The target was an antitoxin from Pantoea: MRYPVDVIPSSCGFIIFCRDIPEAQGHGETSECALQNCRETLIAVLDDRFTAREAIPLPGEVDGHFIDVPLSIAAKVLLLNEVVEQGVSNSELAKRIGLPRQEITRILNLNHTTKIDTIQKAMSALGKTLMLRVC

The starting nanobody, numbered sequentially along its chain, was: QVQLQESGGGLEQPGGSLRLSCATSGVISSIDLMGWYRQAPGKQRELVATFISDGSTYYADFVEGRFTISRDNAKNTVYLQMNGLRPEDTAVYYCHARLKPRGESRLGSYWGQGTQVTVSS

Predicted starting complex, target first:
């Protein structure tokens, strides 16, 4: 999952922002520093979206610079978006999977580690299939 | 903690002008950047302008030189001067502030409640 970014020179260095999530901005004296700061901001913005139970815009076409989102986070983003789209409560999802409601809260939280097989179970309970490809 | 209060929105005619204000209070010494965003009904929130602590500014392409972001450090206030208003500028305008990264669990991103800007056709 790669989010395209715009890299913009400024008087004091560089400004980088995520095209699809514009509040994800970083700046720094070098483009590398600005990119790292933008990456940290992007992860924090994603965390805020999970807390608010808001859908996360998926990345558009990468035509240059990008931020790569870790696979563990990307899988949770896809799950959150499906949960939000279908309007399924934590209690209902817990019932479908056979897990405690508290475990669903952890699955939908970026600060908790979740096994990929558990994320697969949650997606299957929503009528979707999580698939991986190596390019 | 940072608190943001927008003001200056309202109804205007095409070609008119408005000045939005965003007053900040609380722990303001750590603010890294401030910005204006807008959200029209049924659309995603989009960046309008950013003012960075080093004095740099950025404007979205759709601004086309019509808006100016500025900061008054003595008043801890960021302004958006909006000139040449168009009906498509109709949206709720949000002030945003972000604190400098410090390895905290959150970056300290703060939003105002928004101010409505309406440009009649």
């Amino acid at each position: 999952m790669r989010y395209p970014v715009d890299v913009i020179p400024s008087s004091c260095g560089f400004i980088i922002f995520c095209r699809d999530i514009p509040e994800a901005q970083g700046h720094g004296e070098t483009s590398e520093c600005a990119l790292q700061n933008c990456r940290e901001t992007l992860i924090a913005v994603l965390d805020d979206r999970f807390t608010a139970r808001e859908a996360i815009p998926l990345p558009g076409e990468v035509d240059g610079h990008f931020i790569d989102v870790p696979l563990s986070i990307a899988a949770k983003v896809l799950l959150l978006n499906e949960v939000v789209e279908q309007g399924v409560s934590n209690s209902e999802l817990a019932k479908r999977i056979g897990l405690p409601r508290q475990e669903i809260t952890r699955i939908l939280n970026l600060n908790h580690t979740t096994k990929i097989d558990t994320i697969q179970k949650a997606m299957s309970a929503l009528g979707k299939t999580l698939m991986l490809r190596v390019c | 903690q940072v608190q943001l209060q927008e003001s200056g929105g309202g109804l205007e005619q095409p070609g008119g002008s408005l000045r939005l204000s965003c007053a900040t209070s609380g722990v303001i010494s750590s603010i890294d950047l401030m910005g204006w965003y807008r959200q029209a009904p049924g659309k995603q929130r989009e960046l309008v302008a950013t003012f960075i602590s080093d004095g740099s500014t950025y404007y979205a392409d759709f601004v086309e030189g019509r808006f100016t972001i500025s900061r008054d450090n003595a008043k801890n206030t960021v302004y958006l001067q909006m000139n040449g208003l168009r009906p498509e500028d109709t949206a709720v305008y949000y002030c945003h502030a972000r604190l400098k990264p410090r390895g905290e669990s959150r970056l300290g991103s703060y939003w105002g409640q928004g101010t409505q800007v309406t440009v009649s056709s």

All structures and outcomes described here were computed rather than measured.

The first candidate substituted I to S at position 52 in CDR2, where the isoleucine packed against target I15 and H27. The starting design, as the current lead, was predicted to remain the better binder. No reliable pose emerged, and serine was probably too small and polar to cover this patch.

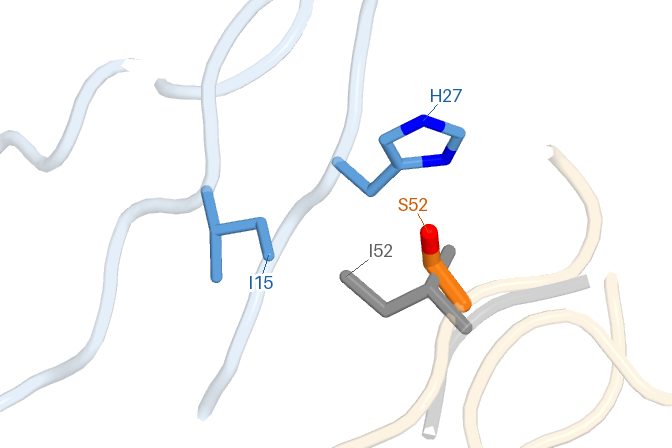
I to S at position 52 beside target I15 and H27, with the old side chain gray, the new one orange and target residues blue. Only one of the repeated predictions is pictured each time, with dashes for its possible hydrogen bonds; only those that persist from model to model count as bonds in the text.

The next candidate combined I to T at position 52 with P to R at 101 and R to L at 106, CDR3 sites that grazed target E40 and D48, respectively. Predicted affinity held about steady. T52 still packed against target I15 and H27, perhaps because threonine, unlike serine, retains a branched shape and a methyl group. Neither new CDR3 residue made a lasting contact.

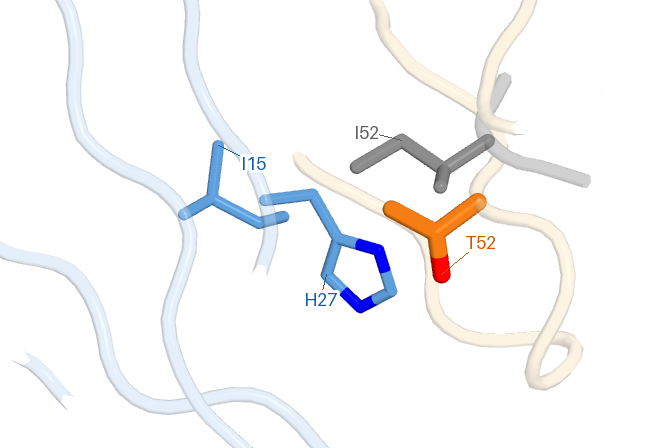
I to T at position 52, with target I15 and H27.

D to G at position 54 removed a CDR2 side chain that rested on target C12. This candidate came out behind the current lead in the prediction. It could not be placed with confidence, so lost packing and a more flexible loop were only possible explanations.

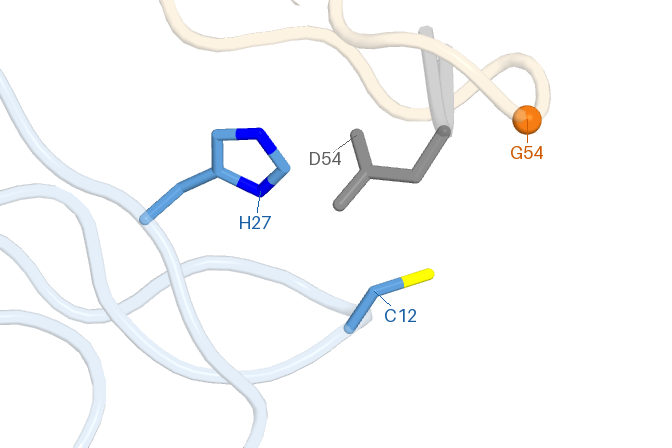
D to G at position 54, with target C12 and H27.

S to A at position 56 and Y to F at 58, both in CDR2, accompanied R to L at 106. S56 had hydrogen-bonded to target S11, Y58 had packed against target I8 and F17, and R106 had brushed target D48. Predicted affinity fell sharply, and no dependable pose was found. Both CDR2 substitutions removed a hydroxyl, but the loss could not be assigned to any single change.

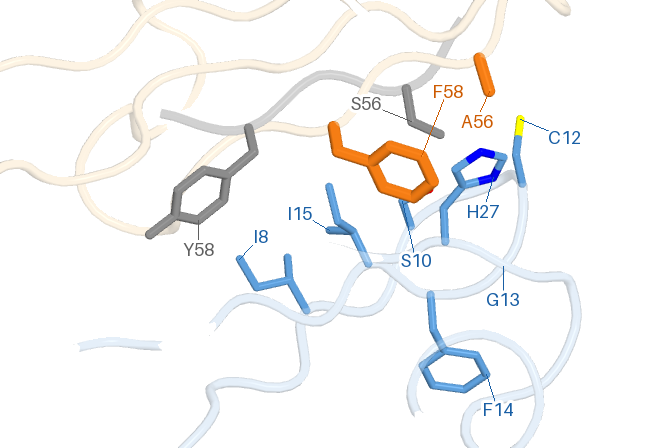
Y to F at position 58 and S to A at 56, with target residues including I8, S10, C12 and I15.

D to N at position 32 altered a CDR1 residue that hydrogen-bonded to target H27. It appeared highly beneficial to modelled binding, and the candidate became the current lead. N32 packed against that histidine and bonded to its backbone, while binder D54 gained hydrogen bonds to target S10 and S11. The neutral amide, which can donate hydrogen bonds as well as accept them, may have suited this strand better than a carboxylate.

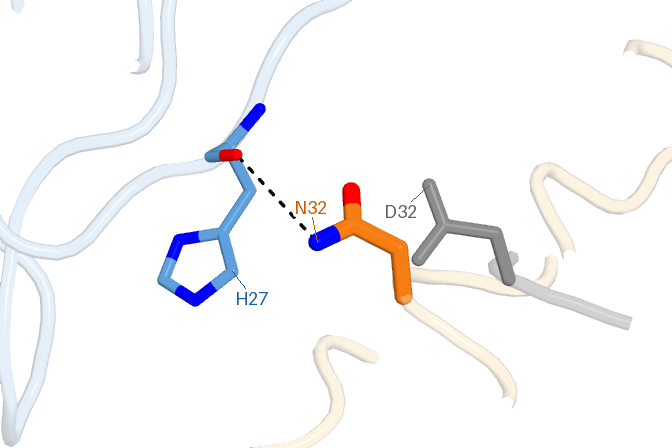
D to N at position 32, with target H27.

R to L at position 98 replaced a CDR3 arginine that packed against and hydrogen-bonded to T41 on a target helix. The current lead was outperformed as a predicted binder, and this candidate succeeded it. L98 kept the packing, plausibly without the cost of burying a charge. The pose also shifted: binder H96 met target E23 and binder R106 bonded to target N111, while D54 lost its new bonds.

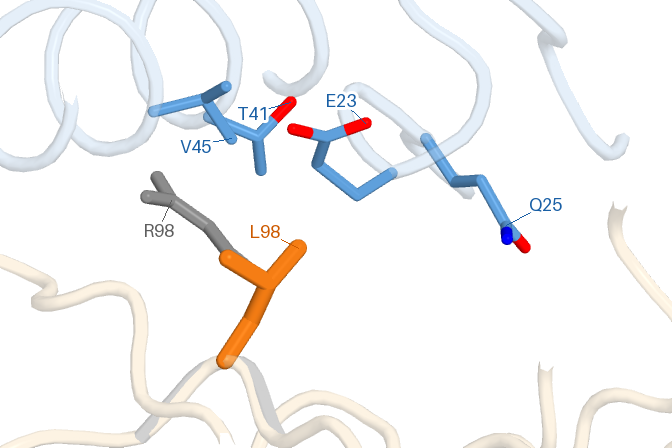
R to L at position 98, with target E23, Q25, T41 and V45 and the old binder laid onto the new pose.

R to A at position 102 shortened a CDR3 residue that had no persistent contact with the target. Computed affinity was essentially unchanged, and the current lead was retained. The alanine made no contact either, suggesting that this position lay outside the interface.

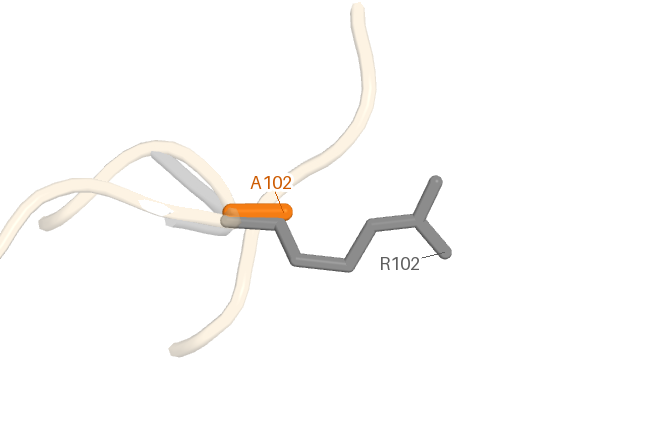
R to A at position 102, with no target residue near enough to be drawn.

Y to L at position 58 exchanged the ring that packed against target F17 for an aliphatic side chain. The candidate was predicted to be about level with the current lead, which stayed. L58 reached both I8 and F17 on the target, although binder N32 lost its bonds to target H27. Hydrophobic bulk evidently could serve here without a ring.

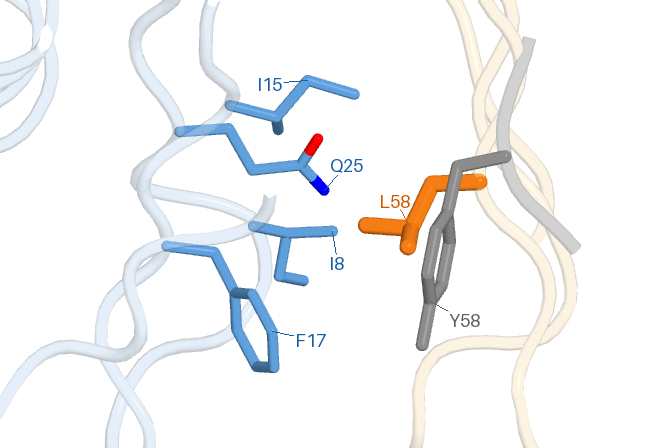
Y to L at position 58, with target I8, I15, F17 and Q25.

L to P at position 107 changed a CDR3 leucine lying against E40 and T41 of the target helix. The prediction showed a large drop in affinity. P107 only skimmed target A44, and binder N32 again lost its bonds to target H27. Proline probably lacked the reach to cover the helix and may also have constrained the loop.

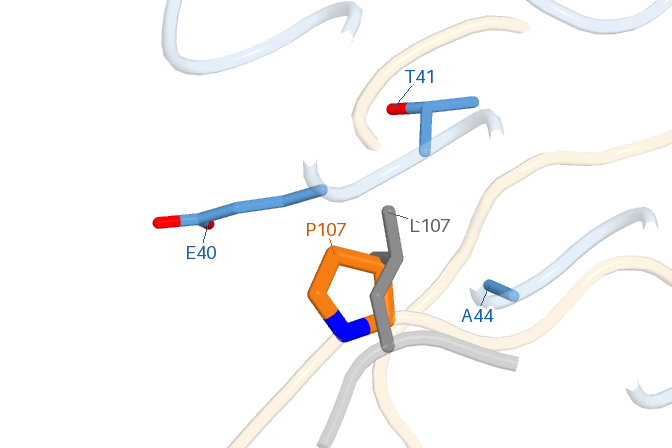
L to P at position 107, with target E40, T41 and A44.

L to P at position 98 replaced the leucine packed against target T41. It appeared inconsequential for predicted binding and was not carried forward. P98 preserved that packing, so a compact nonpolar residue seemed sufficient. Elsewhere, binder D54 regained bonds to target S10 and S11, while R106 lost its bond to target N111.

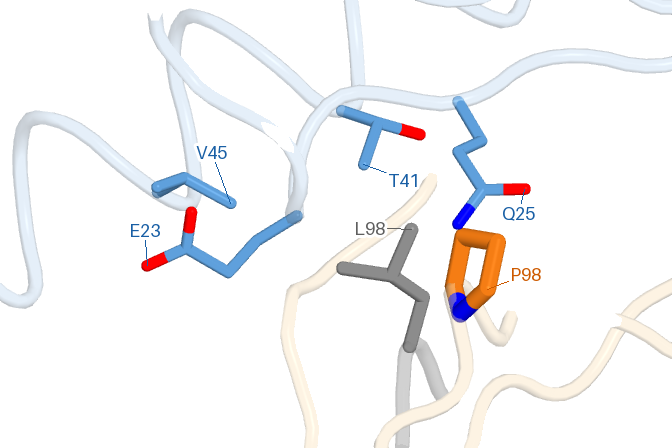
L to P at position 98, with target E23, Q25, T41 and V45.

Another candidate joined L to P at position 33 in CDR1 with K to Y at 100 and S to K at 109 in CDR3. L33 had packed against target Q25 and S109 against target V45, whereas K100 had no stable partner. The current lead remained the better binder in the model. Yet P33 kept its contact, Y100 bonded to the target backbone from Q25 to H27, and K109 formed a salt bridge with target D48. Binder T50 lost its packing on target Q25 and R106 its bond to target N111, but the contacts did not clearly explain the decline.

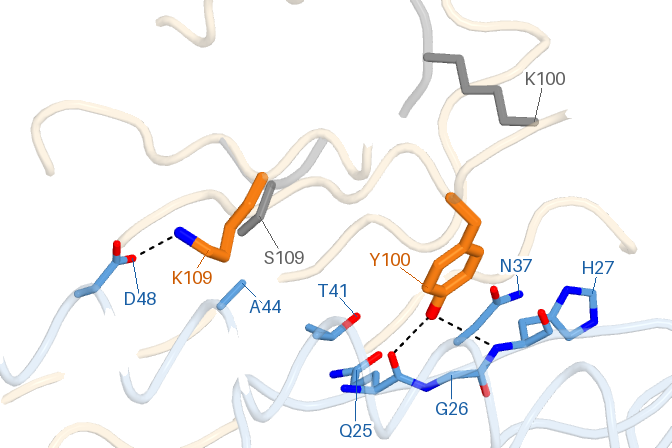
K to Y at position 100 and S to K at 109, with target residues including Q25, H27 and D48 and the old binder laid onto the new pose.

T to V at position 50 altered a CDR2 residue that packed against and hydrogen-bonded to target Q25. Predicted affinity went down steeply. V50 made only glancing contact with target F17 and Q25. Because valine nearly matches threonine in shape, the missing hydroxyl was the likely cause.

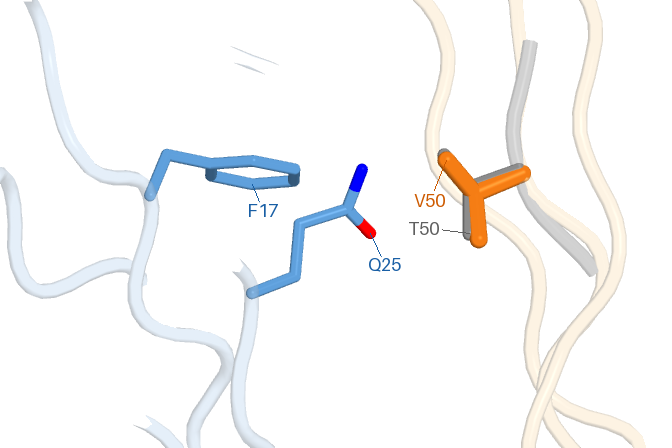
T to V at position 50, with target F17 and Q25.

I to V at position 52, R to H at 106 and S to G at 109 were tested together. The old residues had contacted target I15 and H27, N111, and V45, respectively. This candidate was predicted to finish roughly even with the current lead and was set aside. V52 retained only target H27, and neither H106 nor G109 held a contact. New packing by binder L33 on target G26 and H27, and by T50 on target F17, may have compensated.

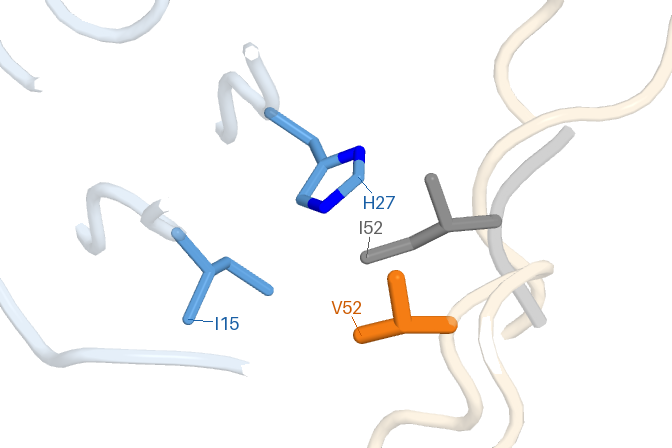
I to V at position 52, with target I15 and H27.

L to T at position 33, D to Y at 54 and S to N at 109 replaced residues that packed against target Q25, C12 and V45, respectively. A severe loss of affinity was predicted, with no trustworthy pose. The bulky tyrosine might have crowded the target loop around C12, but no substitution was isolated as the cause.

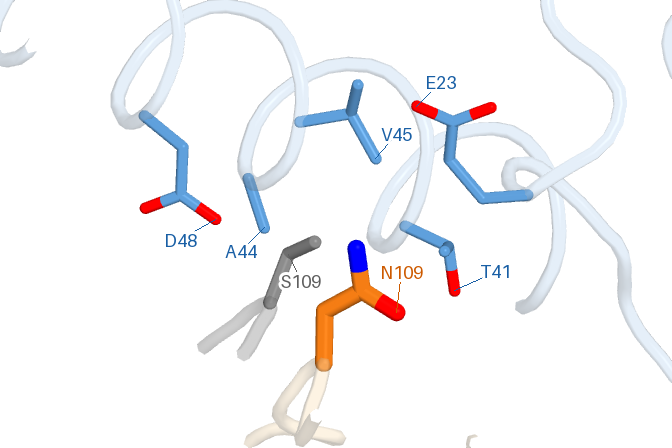
S to N at position 109, with target residues including A44, V45 and D48.

L to A at position 107 trimmed the side chain covering target E40 and T41. It appeared detrimental to computed binding. A107 kept target E40 but lost T41, and binder N32 lost its bonds to target H27. As with proline, the shorter residue probably left too much of the helix uncovered.

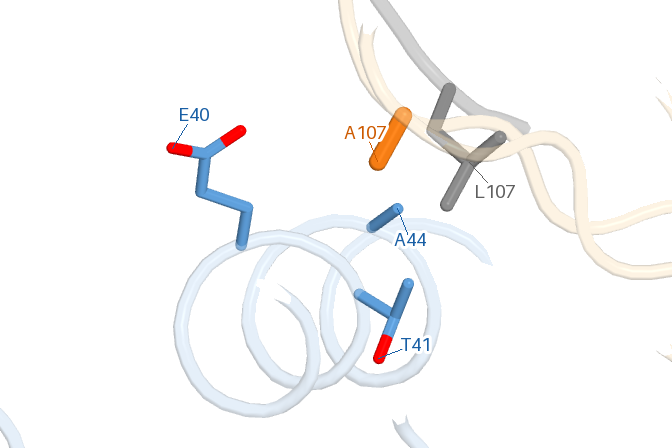
L to A at position 107, with target E40, T41 and A44.

L to A at position 33 was combined with I to V at 52 and R to K at 106. L33 had packed against target Q25, I52 against target I15 and H27, and R106 had bonded to target N111. The current lead was predicted to be outperformed, and all three substitutions were carried forward. V52 and K106 preserved those contacts, while A33 only grazed its partner. Binder T50 gained target F17, D54 gained H27 and S56 bonded to S10, although binder N32 and Y37 lost bonds to target H27 and Q25. The smaller side chains may have let CDR2 settle closer.

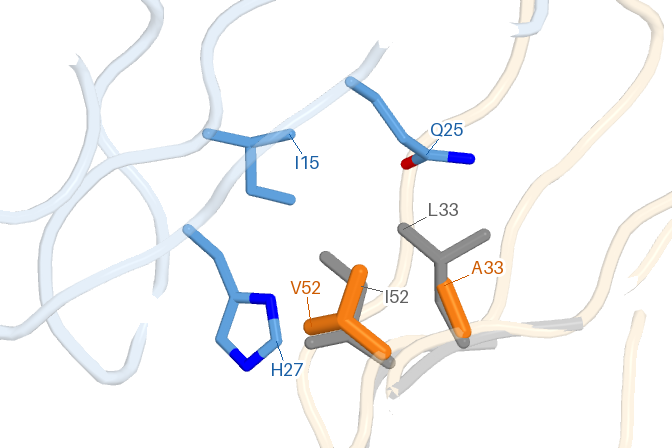
I to V at position 52 and L to A at 33, with target I15, Q25 and H27.

S to G at position 109, now made alone, removed the side chain resting on target V45. Modelled affinity went down. The glycine backbone bonded to target D48, but the V45 contact disappeared, and binder S53 and D54 lost their contacts with target H27. Since G109 had been tolerated in an earlier combination, its cost probably depended on the surrounding residues.

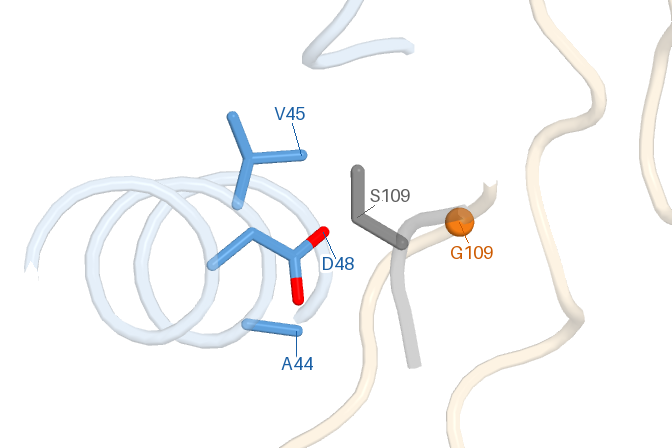
S to G at position 109, with target A44, V45 and D48.

A to L at position 33 restored leucine where alanine lightly touched target Q25. The candidate came out behind the current lead in predicted binding. L33 packed against that glutamine again, but the contacts recently gained by binder T50, D54 and S56 vanished. This reversal suggested that alanine had contributed to the earlier gain by making room for CDR2.

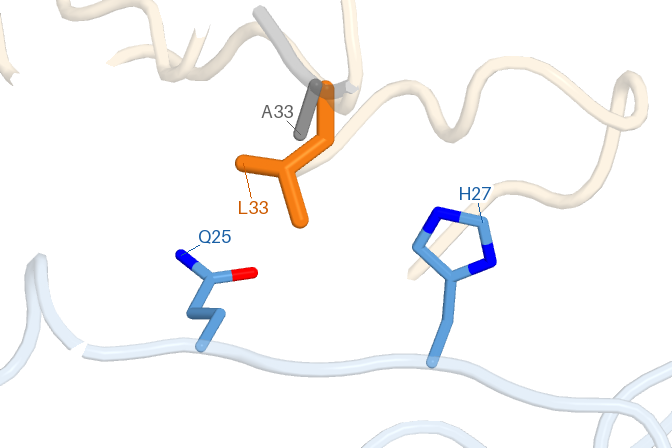
A to L at position 33, with target Q25 and H27.

The best design overall carried D to N at position 32, L to A at 33, I to V at 52, R to L at 98 and R to K at 106. It had a confidently modelled interface and was predicted to bind far better than the starting nanobody.

Its sequence was: QVQLQESGGGLEQPGGSLRLSCATSGVISSINAMGWYRQAPGKQRELVATFVSDGSTYYADFVEGRFTISRDNAKNTVYLQMNGLRPEDTAVYYCHALLKPRGESKLGSYWGQGTQVTVSS

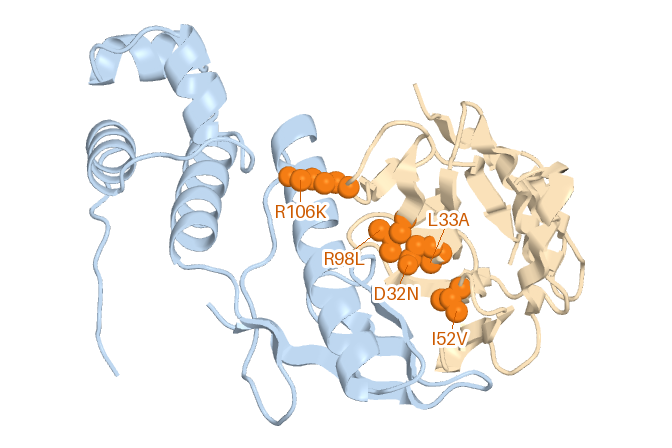
The final complex, with the target pale blue, the binder pale orange and side chains differing from the start as orange spheres.

Taken together, the predictions favored a binder whose CDR2 fitted closely against the target strands and the loop from S10 to C12. This meant a hydroxyl at position 50 for target Q25, a branched residue at 52 for target I15 and H27, and hydrophobic bulk at 58 for target I8 and F17, with D54 and S56 retained beside the loop. In CDR1 they favored a small residue at 33 and asparagine over aspartate at 32, although N32 had no firm contact in the final model. In CDR3 they favored a nonpolar residue at 98 and leucine at 107 against target T41, with serine at 109 against target V45. Binder K106 reached target N111, though that bond seemed dispensable, and framework Y37 and W111 covered target E23.

The predictions disfavored valine at binder position 50, serine at 52, glycine at 54, shorter residues at 107 and, in the final setting, leucine at 33 or glycine at 109. Added hydrogen bonds or a salt bridge did not by themselves ensure a predicted gain.